# Fitting a nanobody to a charged and aromatic patch

An exposed tryptophan flanked by lysine and arginine poses a mixed chemical problem. The ring offers a surface to bury, while the charges around it need either water or a partner. A nanobody faced such a site on a DUF3850 domain-containing protein from Hyphomicrobiales.

All structures here were modeled, and every binding outcome is a prediction drawn from those models.

Target: MERLTSANSQKSSAHSRGEEPRQPLVHRVKSWPHLFEATLSGAKTHDMRRATDRDYQVGDILCLEEFEPGSGAYTGRELKLRITYVTSAEFPCALSGEGLSEGYCILSIKPVASDN

Starting nanobody: QVQLQESGGGLVQAGGSLRLSCAASGQTGSIDLMGWFRQAPGKEREFVALIDFETGLTYYADSVQGRFTISRDNAETTVYLQMNSLKPEDTAVYYCAANDEDRRTPFRQASYWGQGTQVTVSS

Computed backbone of the complex, before any changes:
């Protein structure tokens, strides 16, 4: 519904519902060592997750916490990545409707490396 | 606030198979890891297998690799341990364990534990 009525809404064009974008979230998830290393090296620039239990949005931070299954423990390494794109049932790409089961998403990610 | 209930234990001859189940109930939405430990009389509890709910990846102790398979239902918090080619050394009480994603403790100090189910492998 496109609804703009009050003067304070002109620039915000947010009379729609949801006019206030939510604050970016930090999502902490396990990453097994070989996948953690692939992401750290830049070889792996995506991450596939369930979309049913988390609200991943562009601009959120994905924090990979390295988990060593042999010891059953986190190693203490972590890697923070900004989500730059989300492929899902709501925002499909080519063939994702055939190859990506409902309830899953693919997160395009890049390092939070421009930190001064 | 999470209850784990194992089933499927019993007596079996060496070379046989058993399938254990562990159903989680209660506030299960934050469980991110489930798996199995076992403890033989007079021995320390040892890790058997785990499945990571976030990645779907599985990991096994060397002593069961190739003989045991852990799996889960896609839509539920129930895990299974298929145990094939059983040996007398597999005789133990098998415990289901589950971790909450809010906890950072090692899996052997899991958030929730079942009561255990006896597996006895006769020669």

Numbering runs sequentially along each chain rather than by an antibody scheme. Residues belong to the binder unless marked as the target's.

## Round 1: Glu54Val/Arg104Gln

With Glu54Val/Arg104Gln, the binder was predicted to hold the target far less firmly, and the starting design stayed. Glu54 in CDR2 had formed salt bridges with target Arg49 and Arg54, while Arg104 in CDR3 had paired with target Glu65. The variant had no reliable placement, plausibly because both charges were gone.

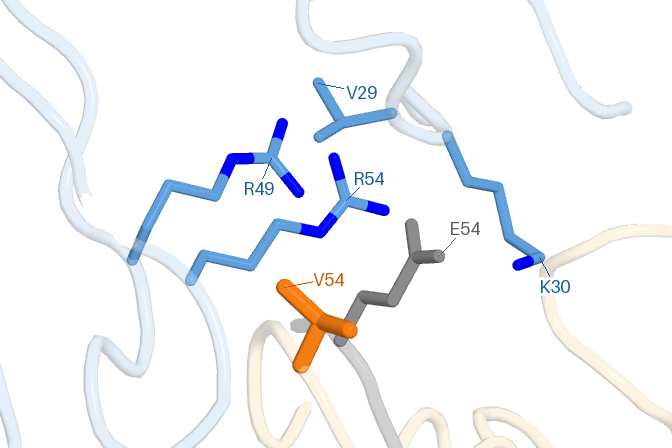
Glu54Val near target Lys30, Arg49 and Arg54, with the old side chain gray, the new one orange and target residues blue. Only one of the repeated predictions is pictured each time, with dashes for its possible hydrogen bonds; the text follows the consensus of the predictions, so the two can differ.

## Round 2: Phe53Leu/Phe107Trp

With Phe53Leu/Phe107Trp applied, predicted binding was enhanced, making this the running best. Trp107 in CDR3 kept phenylalanine's backbone hydrogen bond and packing with target Gly72, while Leu53 in CDR2 lost a backbone bond to target Arg50.

The binder also shifted. Pro106 left target Ala73, but Leu33 reached target Lys30, Thr55 met target Arg49, and Glu54 bonded backbone to backbone with target Arg50. That reseating may explain the gain.

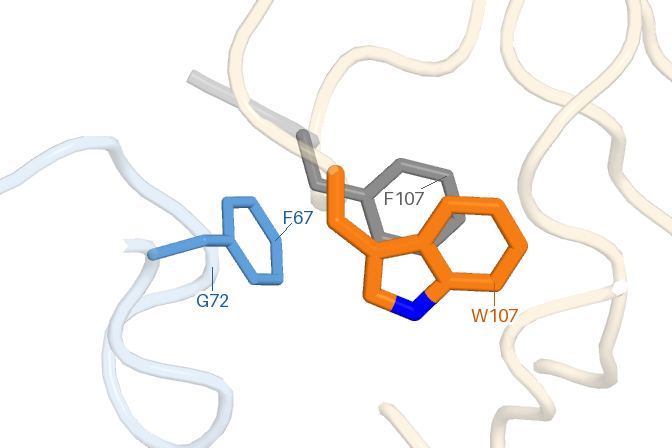
Phe107Trp beside target Phe67 and Gly72.

## Round 3: Gly29Arg/Glu54Asp/Arg108Tyr

With Gly29Arg/Glu54Asp/Arg108Tyr in place, the model engaged the target better, and all three were carried forward. The shorter Asp54 traded salt bridges with target Arg49 and Arg54 for one with target Arg50, and escaped the like charge of target Asp53. Tyr108 in CDR3 kept a hydrogen bond to the target's Gly70 backbone and added packing against its Ser71 and Gly72. Arg29 in CDR1 only grazed the target. Their separate contributions remained unknown.

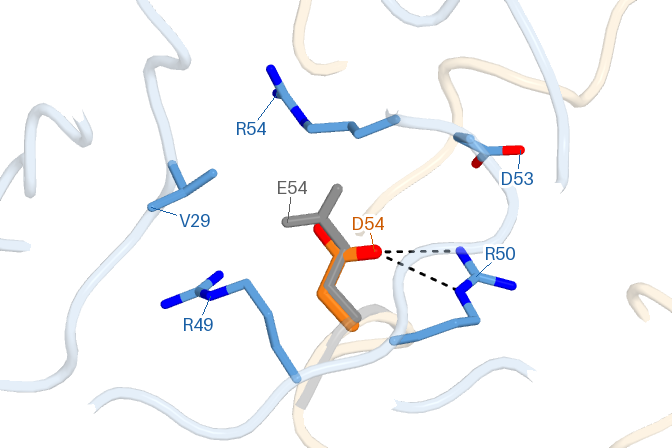
Glu54Asp among target Arg49, Arg50, Asp53 and Arg54.

## Round 4: Arg29Lys/Tyr108Phe

Introduced into this binder, Arg29Lys/Tyr108Phe was roughly neutral for predicted binding and was not adopted. Lys29 stayed positive and peripheral. Phe108 still lay against target Ser71 and Gly72 but lost the bond to target Gly70, suggesting that bond was dispensable.

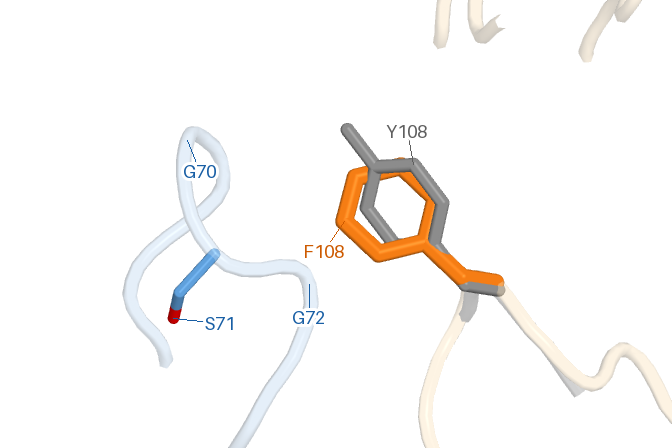
Tyr108Phe beside target Gly70, Ser71 and Gly72.

## Round 5: Leu57Pro/Tyr59Glu/Arg104Tyr

The Leu57Pro/Tyr59Glu/Arg104Tyr variant was expected to bind far less tightly than the running best. In CDR2, Pro57 and Glu59 still touched target Trp32, but Glu59 lost tyrosine's contact with target Gly70 and put a charge beside a nonpolar surface. Tyr104 let go of target Glu65 and Tyr74. Arg103 took over there, though it also approached the like charge of target Arg28.

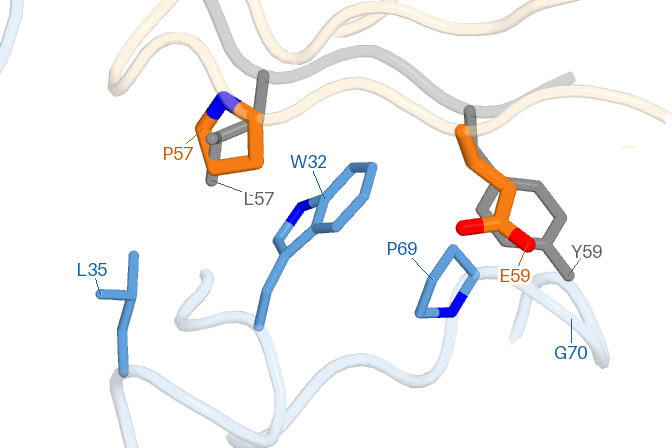
Leu57Pro and Tyr59Glu near target Trp32, Leu35, Pro69 and Gly70.

## Round 6: Leu33His/Leu53Ala/Tyr108Arg

On this prediction, Leu33His/Leu53Ala/Tyr108Arg would make binding much weaker. In the running best, Leu33 in CDR1 rested against target Lys30 and Phe67, Leu53 had regained its backbone bond to target Arg50, and Tyr108 lined the target's Gly70 to Gly72. Polar histidine may suit the Leu33 niche poorly, but the modeled complex was too uncertain to assign blame.

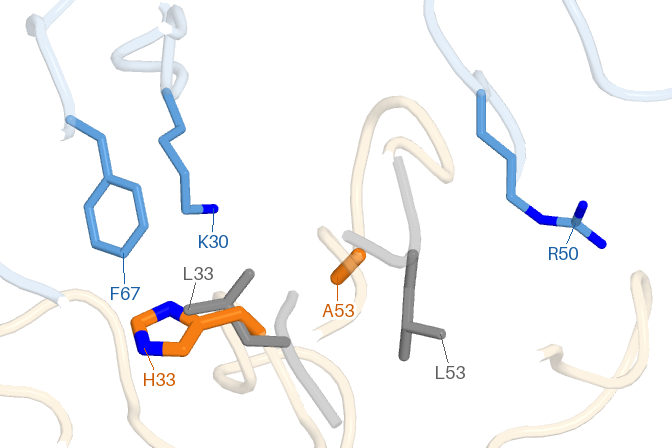
Leu33His and Leu53Ala with target Lys30, Arg50 and Phe67.

## Round 7: Leu50Tyr/Tyr59Asp

With Leu50Tyr/Tyr59Asp, the binder was predicted to grip the target far less firmly. Both original CDR2 residues had covered target Trp32, with Tyr59 extending to target Pro69 and Gly70. No dependable binding geometry emerged. Extra bulk at one position and a short acid at the other may have spoiled that cover.

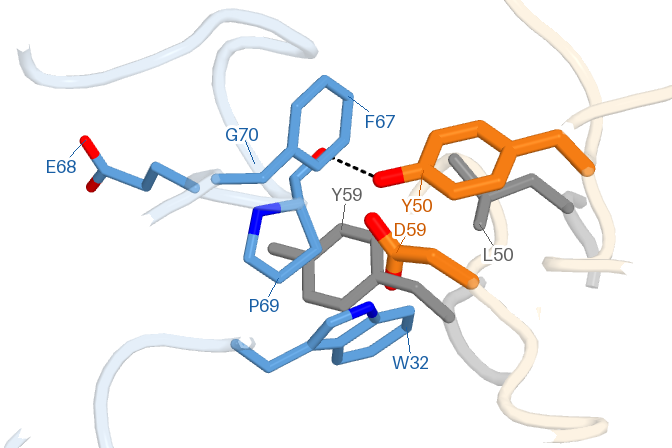
Leu50Tyr and Tyr59Asp near target Trp32, Phe67, Pro69 and Gly70.

## Round 8: Arg29Ser/Trp107Tyr

With Arg29Ser/Trp107Tyr applied, binding was presumably reduced in the model. Tyr107 kept the backbone bond to target Gly72, but neither it nor Tyr108 still packed there, although Leu57 gained contact with target Leu35. The smaller ring may have fitted less well. Ser29 remained marginal but lacked arginine's charge near target Asp53.

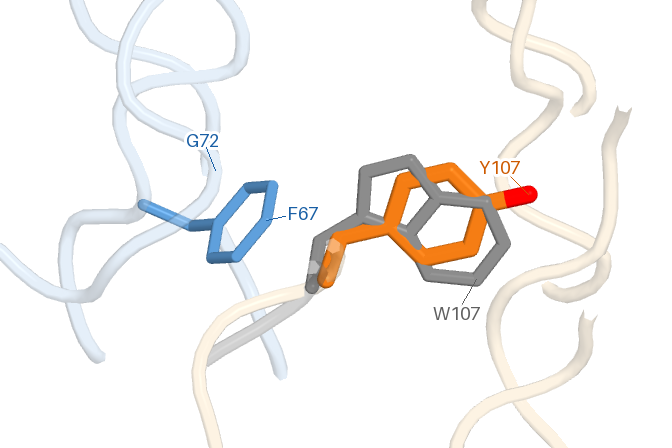
Trp107Tyr beside target Phe67 and Gly72.

## Round 9: Arg29Asn/Thr55Ser

With Arg29Asn/Thr55Ser in place, predicted engagement was far worse than for the running best. Asn29, like arginine, merely brushed target Asp53. Ser55 lost threonine's contact with target Arg49, and Asp54 lost its backbone bond to target Arg50. Threonine's methyl group may help seat this stretch of CDR2.

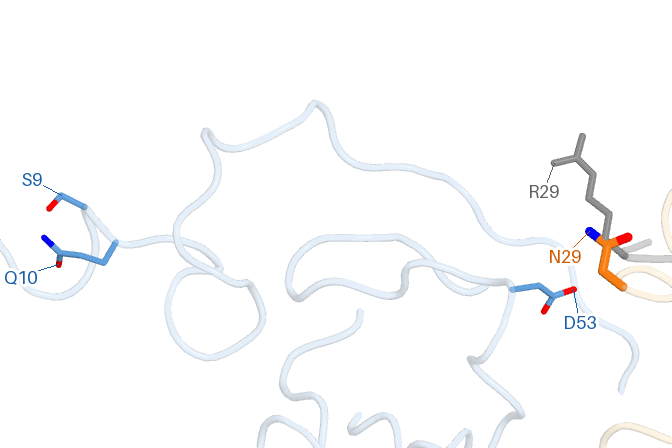
Arg29Asn with target Ser9, Gln10 and Asp53.

## Round 10: Ile31Trp/Thr58Asp/Pro106Ser

Ile31Trp/Thr58Asp/Pro106Ser was a large setback for predicted binding. These positions, one in each CDR, had little direct contact before or after. Yet Leu53 and Asp54 lost their bonds to target Arg50, while Asp52 gained a salt bridge with target Lys30. The damage was probably indirect, through loop shape.

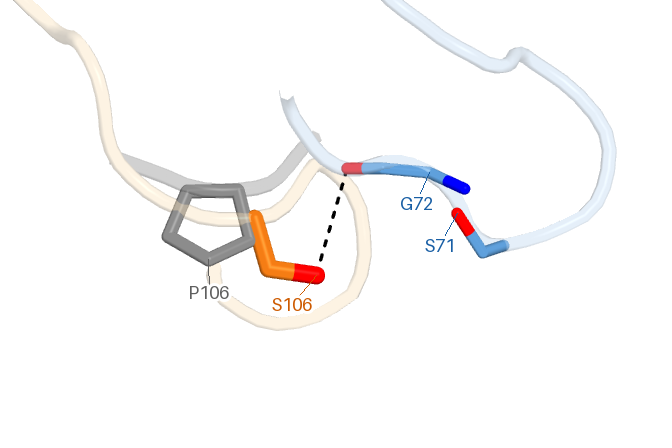
Pro106Ser beside target Ser71 and Gly72.

## Round 11: Leu53Gln/Tyr59Glu/Pro106Ser

The Leu53Gln/Tyr59Glu/Pro106Ser variant may well bind less tightly than the running best, the model suggested. Gln53 lost the backbone bond to target Arg50, Glu59 again fell short of target Gly70, and Glu101 approached the like charge of target Asp53. A new hydrogen bond from Ser106 to the target's Gly72 backbone apparently could not compensate.

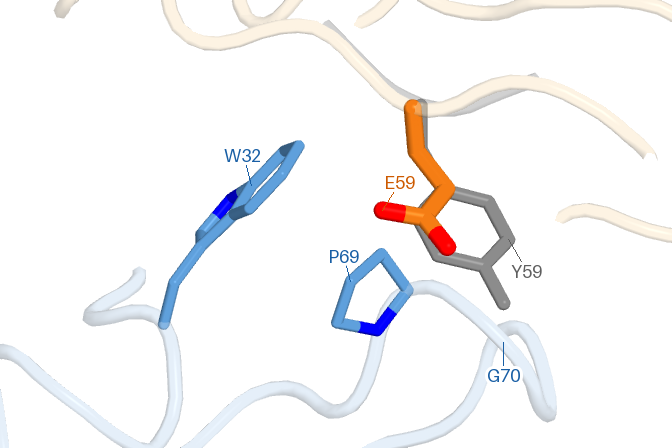
Tyr59Glu near target Trp32, Pro69 and Gly70.

## Round 12: Leu53Tyr/Arg104Asn

On this prediction, Leu53Tyr/Arg104Asn would weaken binding. Tyr53 preserved the backbone bond to target Arg50, but the short, neutral Asn104 lost target Glu65 and Tyr74. Arg103 again stepped in, and Tyr108 slipped off target Gly72, suggesting that rearranging CDR3 carried a cost.

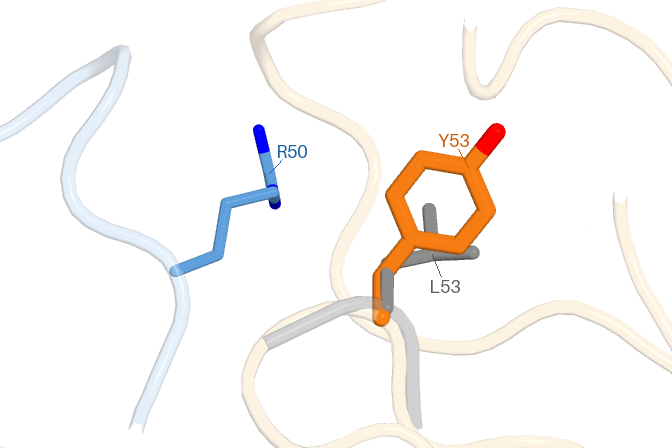
Leu53Tyr beside target Arg50.

## Round 13: Asp32Gln/Thr55Tyr/Thr58Trp

With Asp32Gln/Thr55Tyr/Thr58Trp, the binder's predicted hold was far weaker. Gln32 in CDR1 replaced a salt bridge to target Lys30 with a neutral hydrogen bond and packing, while Trp58 stayed peripheral. Tyr55 reached the target's Trp32 and Leu35 and hydrogen-bonded to its Lys30 backbone and Arg49. However, the binder shifted, breaking backbone-directed bonds from Asp54 to target Arg50 and from Tyr108 to target Gly70.

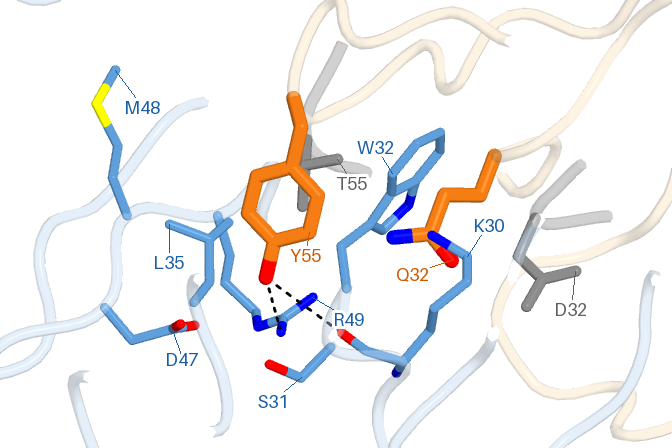
Asp32Gln and Thr55Tyr with target Lys30, Trp32, Leu35 and Arg49.

## Round 14: Asp54Gln/Thr55Tyr

With Asp54Gln/Thr55Tyr applied, predicted binding was sharply reduced. Tyr55 made the same extensive contacts, and Asp52 and Glu101 picked up target Lys30. Gln54 could still hydrogen-bond to the target's Arg50 backbone, but the salt bridge and backbone pairing were gone. Both Tyr55 variants lost that pairing, hinting that the ring crowded the loop.

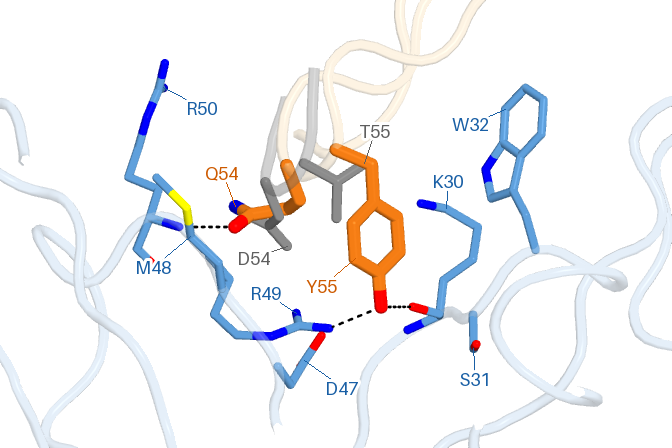
Asp54Gln and Thr55Tyr with target Lys30, Trp32, Arg49 and Arg50.

## Round 15: Arg29Gln/Asp32Glu

With Arg29Gln/Asp32Glu in place, the modeled binder engaged the target far worse. Gln29 drifted clear of the target, and Glu32 kept the salt bridge with target Lys30. Elsewhere, Asp54 lost its salt bridge with target Arg50, and Arg103 displaced Arg104 at target Glu65 and Tyr74. The longer acid may have nudged the interface, though the local contacts did not explain so large a drop.

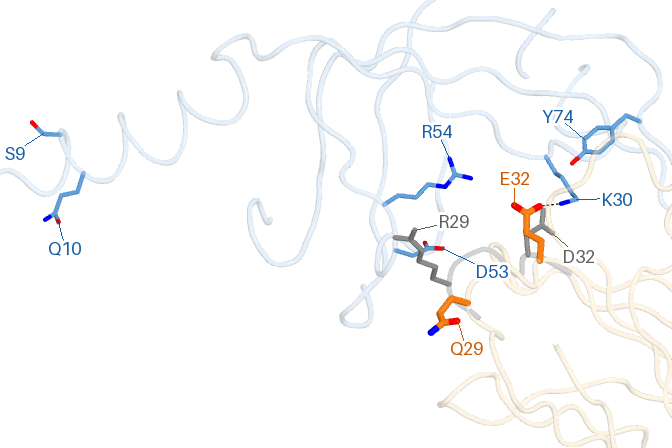
Arg29Gln and Asp32Glu near target Lys30, Asp53, Arg54 and Tyr74.

## Round 16: Tyr59Ser/Arg104His

Introduced into this binder, Tyr59Ser/Arg104His was a major predicted setback. Ser59 touched target Trp32 and Pro69 but no longer reached target Gly70. His104 stayed against target Tyr74, with a hydrogen bond to target Glu65 replacing the salt bridge. A small alcohol and a mostly neutral ring were probably weak substitutes.

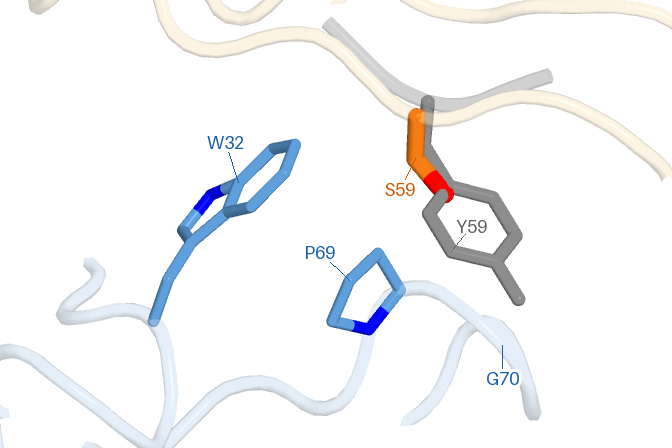
Tyr59Ser near target Trp32, Pro69 and Gly70.

## Round 17: Ser30Gly/Arg103Asn

The Ser30Gly/Arg103Asn variant was predicted to bind more tightly and became the running best. Gly30 in CDR1 came into faint contact with target Asp53, position 103 had no lasting contact before or after, and Tyr108 lost its hold on the target's Gly70 to Gly72. These contacts did not explain the gain. Possibly glycine relaxed CDR1, or removing Arg103 ended its competition with Arg104.

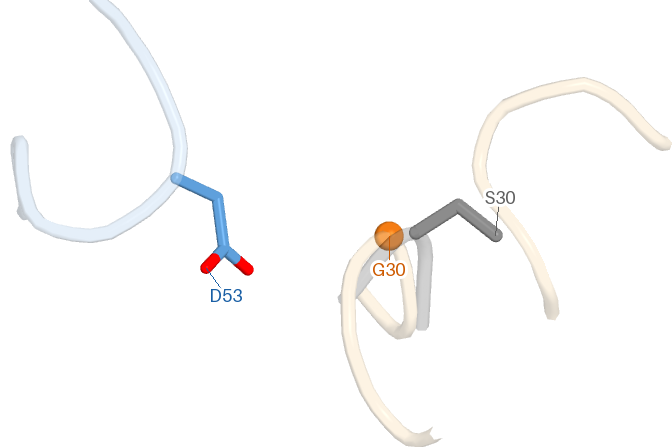
Ser30Gly near target Asp53.

## What this target wants

The best design overall came from round 17 and carried Gly29Arg/Ser30Gly/Phe53Leu/Glu54Asp/Arg103Asn/Phe107Trp/Arg108Tyr. It had a confidently modeled interface and far better predicted binding than the start.

Final nanobody: QVQLQESGGGLVQAGGSLRLSCAASGQTRGIDLMGWFRQAPGKEREFVALIDLDTGLTYYADSVQGRFTISRDNAETTVYLQMNSLKPEDTAVYYCAANDEDNRTPWYQASYWGQGTQVTVSS

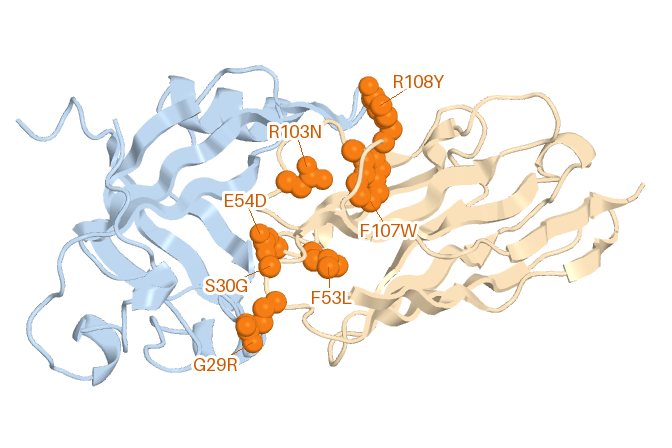
The final complex, with the target pale blue, the binder pale orange and side chains that differ from the start as orange spheres.

No mutation was tested singly, so the preferences at each position are inferences. The predictions favor a largely nonpolar cover for target Trp32, built from Leu50, Leu57 and aromatic Tyr59, with Asp52 supplying a hydrogen bond. Nearby, they favor Leu33 against target Phe67 and the broad ring of Trp107 against target Gly72.

Around that core, they favor matched charges: short acids at 32 and 54 for target Lys30 and Arg50, Glu101 for target Arg54, and Arg104 for target Glu65. The backbones of Ile31, Leu53 and Asp54 bonded to target Arg50, with compact Thr55 beside target Arg49.

The models argue against small or acidic residues at 59, neutral replacements at 32, 54 or 104, and a bulky ring at 55. Added contacts repeatedly failed to pay off when the backbone pairing with target Arg50 was lost.